The target was the molybdopterin biosynthesis protein MoaE from Aspergillaceae, or possibly one domain of it.

Target sequence: MRVVEPPAGVRTALSKISSPNAGANILFLGTTRNSFEDRPVSTLSYTAYPPLALKTLSKIAEDAVTKHGLLGVVIGHRLGDVPIGESSIVIAVSAGHRGAAWRAGEEVLEECKEKAEIWKREVFVDGEGEWRANRDRDAEGKLKVVQG

Starting nanobody, numbered sequentially along the chain: QVQLVESGGGSVQAGGSLRLSCAASGSTFNIIAMGWFRQAPGKEREGVAALMTFAGYTYYANSVKGRFTVSLDNAKNTVYLQMNSLKPEDTALYYCAAMVTPADFGIRPKNYDYWGQGTQVTVSA

Structure prediction before any mutation:
């Protein structure tokens, strides 16, 4: 069995959400898959203007703390190329109890996908895709409407 | 709020050049892309060119590739459209637009949130 150390961003995130009052800690890692729409992917590329994206991510985190009574929340996102199997996003939340932690973790992820000013592009084995928003799409490929 | 003011339109003969400018003001920190669009009489508004405000990525309609160039000056509050080798079919009202709500990067009008009043470009044979 091989033990794989977490990336520096994951270790930092876990440290920052630590609290003796936390009965629950939830970690989500979004990782690069090896295919998209049945085409082989070699890497995902992400671009953003960091000051703007960080402002949006900080607002999402602050709102989640207020709404769910979280003890800690950290959102981290990589830019540039993220190879197969590596994480592009880390979300860590801590709360007194597991219910709030799970609800907040899912909600924070959805808010990041809908609101963060980060574009992604598949780098396929046989070519490059277009710069696309991170928001979820319906069956027809259209961006889903953001619900308040 | 973002306000966009286009300038530089006018009349030229086919084969000529024009440079359009779009000055942005207001909450410009939030602008993630700028685009140029055009509408000829009796036609739908169509995308011409777009630029990510923070990176060097651009997108062009096939009809203008190699002739038009979109650029952003160092202040990042003004975007330009250099139009070379103009043809009569380039005659249109040209609009500048800004994206602040994340959407796919490109030249789809529905993905842009703020619009200018437009500047007329007329190309005579």
């Amino acid at each position: 069995m091989r033990v794989v150390e977490p990336p520096a961003g994951v270790r930092t995130a876990l440290s920052k959400i630590s609290s003796p009052n936390a009965g629950a800690n939830i970690l989500f890692l979004g990782t690069t898959r090896n295919s998209f729409e049945d085409r082989p992917v070699s890497t995902l590329s992400y671009t953003a203007y960091p000051p703007l994206a960080l402002k949006t991510l900080s607002k999402i985190a602050e709102d989640a703390v207020t709404k769910h009574g979280l003890l800690g929340v950290v959102i981290g996102h990589r830019l540039g190329d993220v190879p197969i199997g590596e994480s592009s996003i880390v979300i860590a939340v801590s709360a007194g109890h597991r219910g709030a932690a799970w609800r907040a973790g899912e909600e924070v992820l959805e808010e990041c996908k809908e609101k963060a000013e980060i574009w992604k592009r598949e780098v396929f084995v046989d070519g490059e895709g277009e710069w696309r928003a991170n928001r979820d799409r319906d069956a027809e490929g259209k961006l889903k409407v953001v619900q308040g | 709020q973002v306000q966009l003011v286009e300038s530089g339109g006018g009349s030229v003969q086919a084969g000529g050049s024009l440079r359009l400018s779009c000055a942005a003001s207001g909450s410009t920190f939030n602008i993630i892309a700028m685009g140029w669009f055009r509408q000829a009489p009796g036609k739908e508004r169509e995308g011409v060119a777009a630029l990510m405000t923070f990176a060097g990525y651009t997108y062009y309609a096939n009809s203008v590739k190699g002739r038009f160039t979109v650029s952003l000056d160092n202040a990042k509050n003004t975007v330009y459209l250099q139009m070379n080798s103009l043809k009569p079919e380039d005659t249109a009202l040209y609009y500048c637009a800004a994206m602040v709500t994340p959407a796919d990067f490109g030249i789809r009008p529905k993905n842009y949130d703020y619009w200018g009043q437009g500047t007329q470009v007329t190309v005579s044979a």

All structures and binding effects here are model predictions, and experiments might show otherwise.

The first design combined I32K in CDR1 with F54V in CDR2 and was predicted to weaken binding greatly. The binder's Ile32 had rested against target Glu117 and Trp119, and its Phe54 against Thr47, Ala48, Tyr49 and Trp119. No reliable pose emerged, so the charged lysine and smaller valine could not be judged separately. The starting sequence remained the working design.

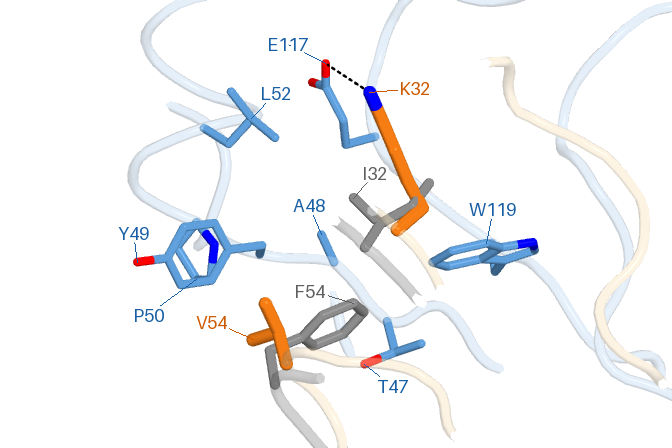
I32K and F54V near target Tyr49, Glu117 and Trp119, with old side chains gray, new ones orange and target residues blue. Dashes in these pictures mark polar contacts in a single prediction; only those that persist from model to model count as bonds in the text.

With F29Y and N30L in CDR1, predicted affinity decreased. Phe29 had lain against target Tyr49, Pro51 and Leu52, while Asn30 only grazed Leu52. An added hydroxyl may have suited that largely nonpolar patch poorly, but the discarded pair gave no dependable pose to inspect.

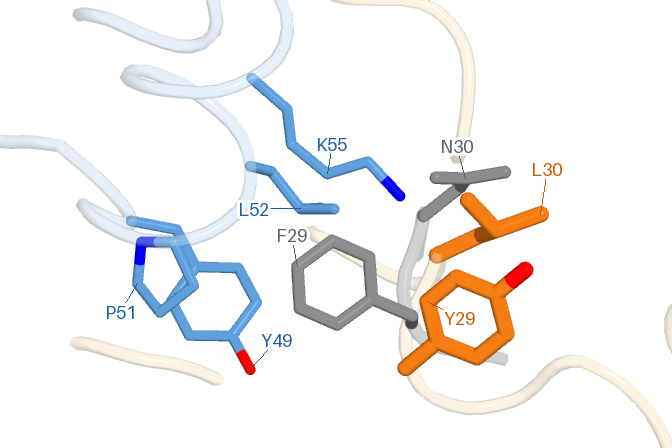
F29Y and N30L near target Tyr49, Pro51 and Leu52.

A33E, also in CDR1, was computed to be unfavorable and was dropped. Ala33 had just brushed target Trp119. The binder's placement became uncertain with glutamate, which perhaps brought too much bulk and charge beside the indole ring.

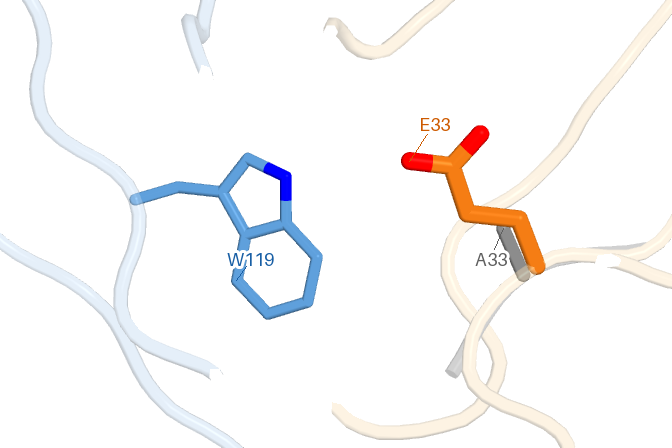
A33E beside target Trp119.

Pairing M52F in CDR2 with D104A in CDR3 was predicted to destabilize the complex severely. Met52 had fitted against target Thr47, Trp119 and Trp131, while Asp104 lay against Arg132 and hydrogen-bonded to the Ala133 backbone. Either a rigid ring or a missing carboxylate could have explained the lack of a clear pose, and neither was kept.

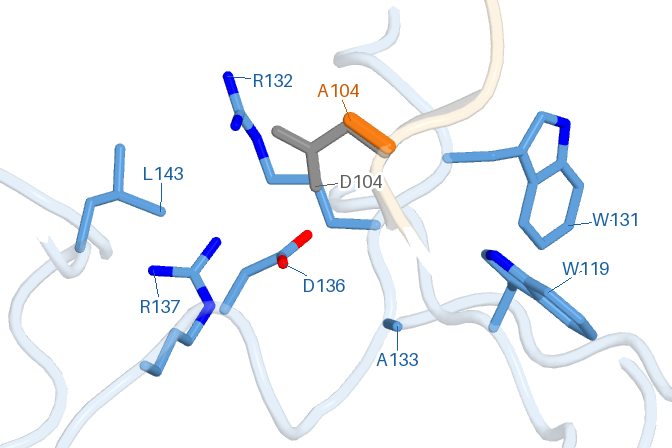
D104A near target Arg132, Ala133 and Arg137.

D104S with F105Y likewise brought a steep fall in predicted affinity. The binder's Phe105 had contacted target Trp119 and Trp131, pairing its backbone with that of Trp131. Serine removed the neighboring charge and tyrosine added a polar group to the ring, but this rejected design had no trustworthy geometry to show which mattered.

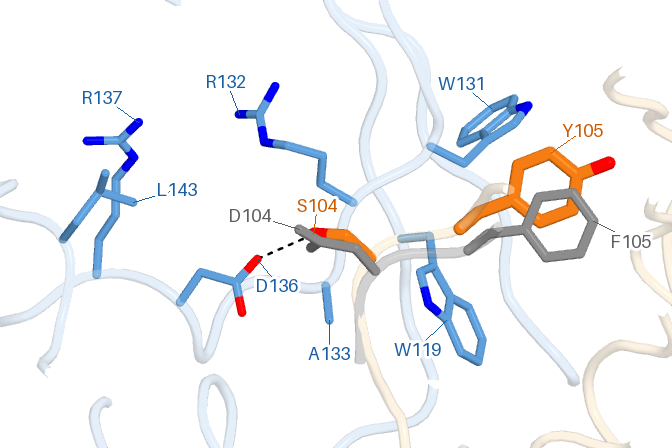
D104S and F105Y near target Trp119, Trp131 and Arg132.

I32M in CDR1 together with P102Q in CDR3 was predicted to strengthen binding. Met32 kept isoleucine's contacts and also reached target Leu52. Pro102 had touched Glu117 and made a backbone hydrogen bond to Arg135. Gln102 lay against Glu117, Trp119 and Ala133 and hydrogen-bonded to Arg135 and the Ile118 backbone.

Elsewhere, the binder's Tyr59 gained packing and a hydrogen bond with target Glu130, while its Phe105 left Trp119. The longer, flexible side chains plausibly fitted the surface more fully, though their contributions were not separated. This became the working design.

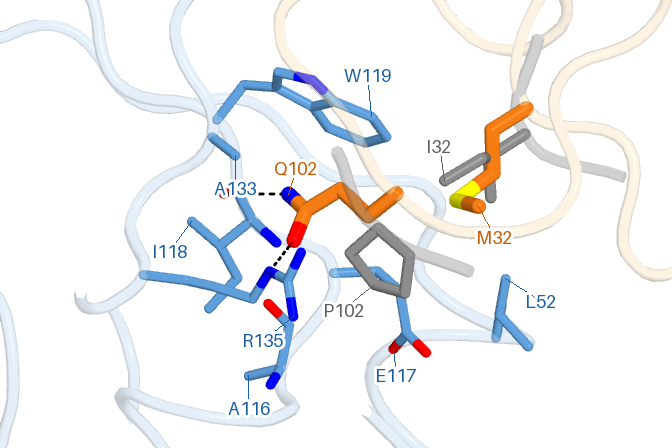
I32M and P102Q among target Leu52, Glu117, Ile118, Trp119 and Arg135.

The combination of Y59R in CDR2 and D104W was computed to be highly unfavorable. It replaced the tyrosine bonded to target Glu130 and an aspartate that, in the working design, also formed a salt bridge with target Arg137. Although arginine might in principle have paired with Glu130, no convincing pose was found, and the pair was set aside.

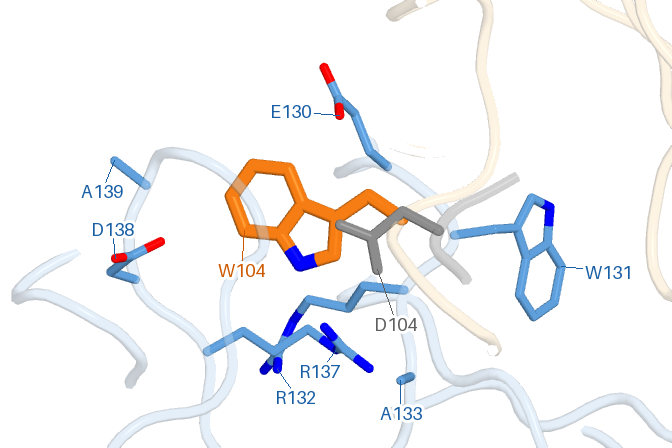
D104W near target Arg132, Ala133 and Arg137.

N30R with Y57W in CDR2 left predicted affinity essentially unchanged. Arg30 skimmed target Leu52 as asparagine had. Trp57 kept tyrosine's contact with target Trp131 but exchanged Thr47 for Arg121, and the binder's Phe29 lost Pro51. Contacts seemed to have been traded without net gain, so the working design stood.

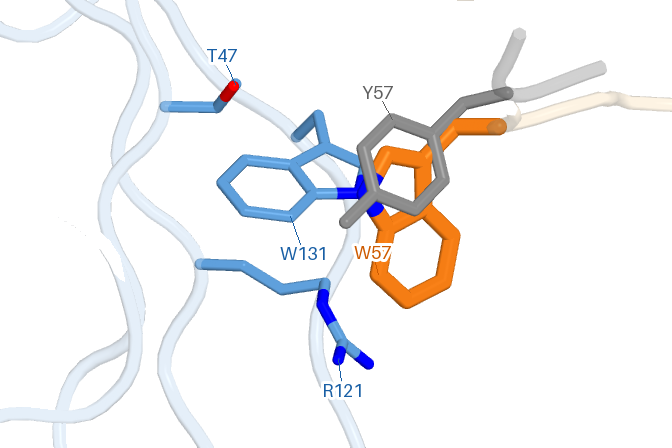
Y57W near target Thr47, Arg121 and Trp131.

M32R and F54L together were predicted to weaken binding sharply and were not retained. Both original residues had contacted target Trp119, and the new design had no well-defined pose. As in the first design, a positive charge at position 32 fared badly despite the nearby target Glu117, but again a smaller side chain at 54 might have been responsible.

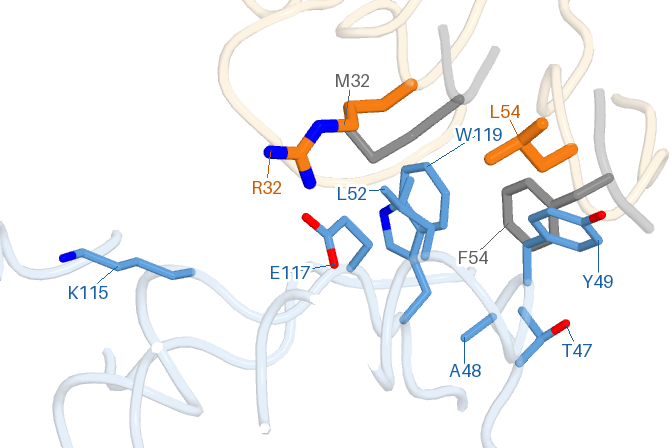
M32R and F54L near target Tyr49, Glu117 and Trp119.

Predicted affinity decreased greatly with Q102K and D104A. Lys102 hydrogen-bonded to the backbone of target Lys113, Glu114 and Ala116, in place of glutamine's bonds to Ile118 and Arg135. Ala104 made only glancing contacts, without the Ala133 hydrogen bond or Arg137 salt bridge. The new bonds apparently did not compensate, and the design was discarded.

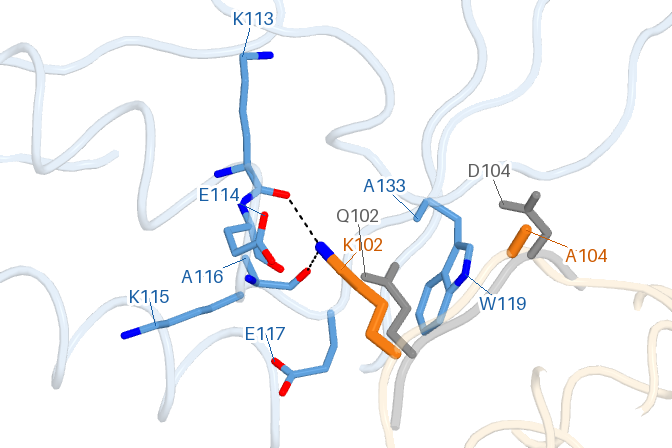
Q102K and D104A near target Lys113, Glu114, Ala116 and Ala133.

A103G with D104P, both in CDR3, was predicted to destabilize the complex markedly. Gly103 preserved the backbone hydrogen bond to target Trp119, but Pro104 kept only the packing against Arg132, and the binder's Tyr59 lost Glu130. Added packing by binder Phe29, Met99 and Phe105 seemingly could not replace those polar interactions. The working design stayed as it was.

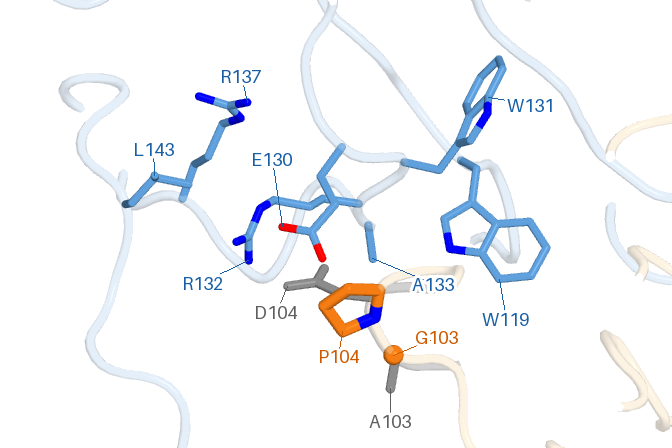
A103G and D104P near target Trp119, Arg132 and Arg137.

The single CDR3 substitution T101R was computed to be favorable and was carried forward. Neither threonine nor arginine touched the target consistently, so the contacts did not explain the gain.

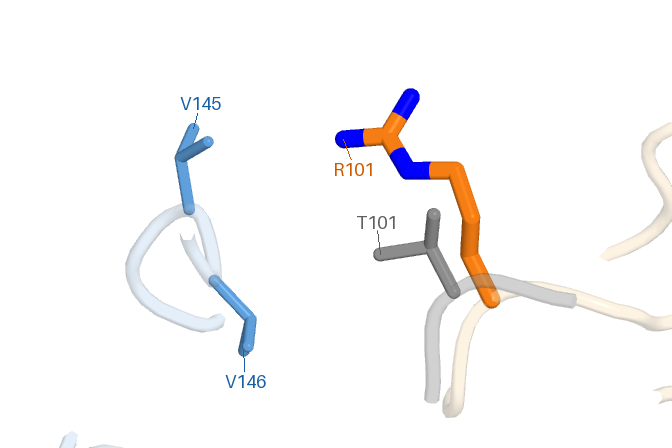
T101R with target Val145 and Val146.

On its own, F105L was predicted to weaken binding greatly. Leu105 retained the backbone hydrogen bond and packing with target Trp131, but binder Phe29 lost Pro51 and binder Gln102 lost a hydrogen bond to Arg135. The broad phenyl ring may have seated the loop in a way leucine could not, and Phe105 stayed.

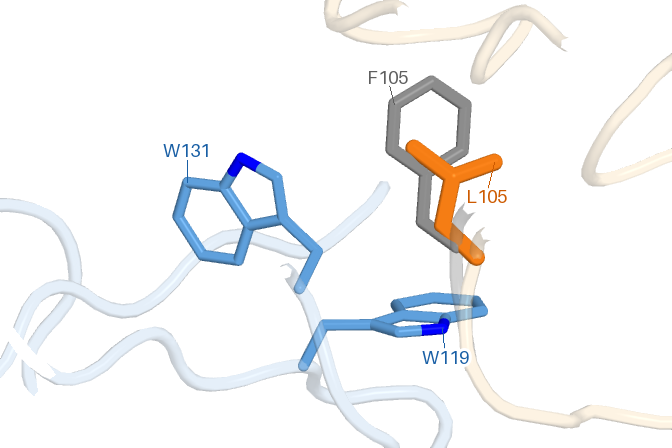
F105L beside target Trp119 and Trp131.

F29V made no appreciable difference to predicted affinity. Phenylalanine's packing on target Pro51 gave way to a backbone hydrogen bond with Tyr49, suggesting that the ring was dispensable here. With nothing gained, Phe29 was retained.

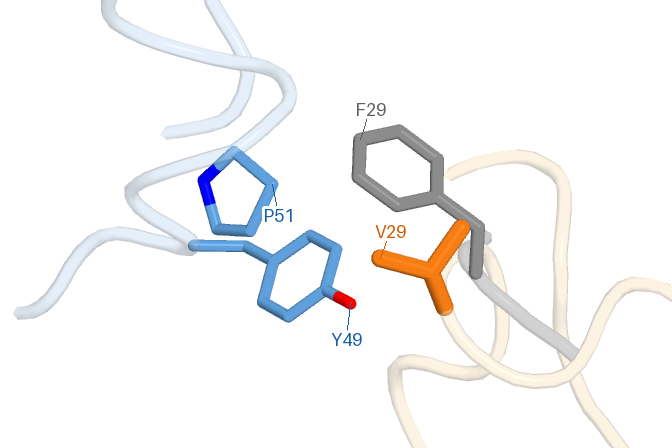
F29V beside target Tyr49 and Pro51.

T53V in CDR2 was computed to be unfavorable and was not adopted. Neither residue made lasting target contact, but the binder's neighboring Phe54 shifted from target Thr47, Ala48 and Trp119 toward Pro50, while Phe105 regained Trp119. Valine resembles threonine in shape, so the lost hydroxyl may have helped organize CDR2.

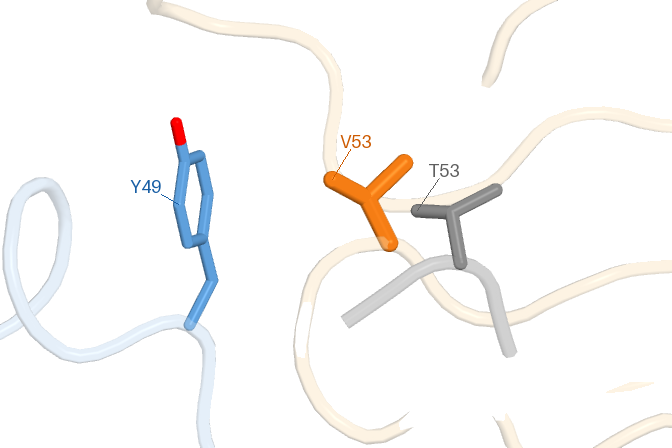
T53V near target Tyr49.

With F54E and the CDR3 substitution R108N, predicted affinity increased. Glu54 lay against target Tyr49, Pro50 and Pro51, giving up phenylalanine's contacts with Thr47, Ala48 and Trp119. Arg108 had only grazed target Glu130, and Asn108 had no persistent contact. Glutamate may have suited the start of the target helix, where negative charge is often favored, but neither substitution was tested alone. Both were kept.

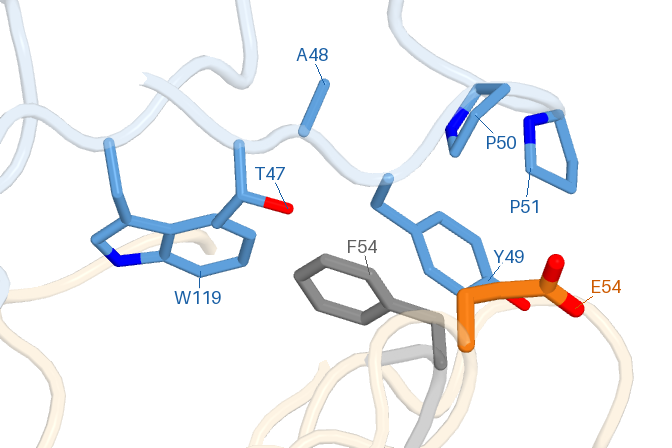
F54E near target Tyr49, Pro50, Pro51 and Trp119.

This last working design was the best overall. It carried I32M, F54E, T101R, P102Q and R108N, and was predicted to bind far more strongly than the starting nanobody, with a confidently modelled interface.

Final sequence: QVQLVESGGGSVQAGGSLRLSCAASGSTFNIMAMGWFRQAPGKEREGVAALMTEAGYTYYANSVKGRFTVSLDNAKNTVYLQMNSLKPEDTALYYCAAMVRQADFGINPKNYDYWGQGTQVTVSA

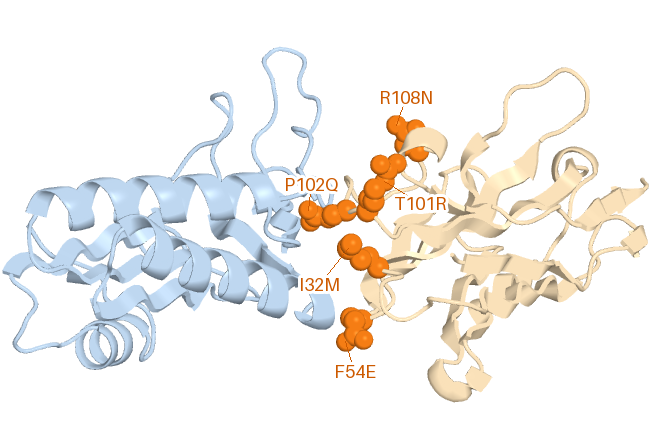
The final complex, with the target pale blue, the binder pale orange and side chains that differ from the start as orange spheres.

For this target, the predictions favored a binder that covered Trp119 and Trp131 with nonpolar side chains and secured CDR3 through polar bonds. On the binder, that meant flexible methionines at 32 and 52, tyrosine or tryptophan at 57 and, most clearly, phenylalanine at 105. The polar bonds came from the backbones of 103 and 105, glutamine at 102, tyrosine at 59 facing target Glu130, and aspartate at 104 facing target Ala133 and Arg137. Arginine at 101 helped for unexplained reasons, and glutamate at 54 was favored in company with asparagine at 108.

The predictions argued against glutamate at 33, valine at 53 and leucine at 105, each tested alone. They also disfavored every design that replaced Asp104, put a positive charge at 32 or put valine or leucine at 54, although those substitutions always came with a second change.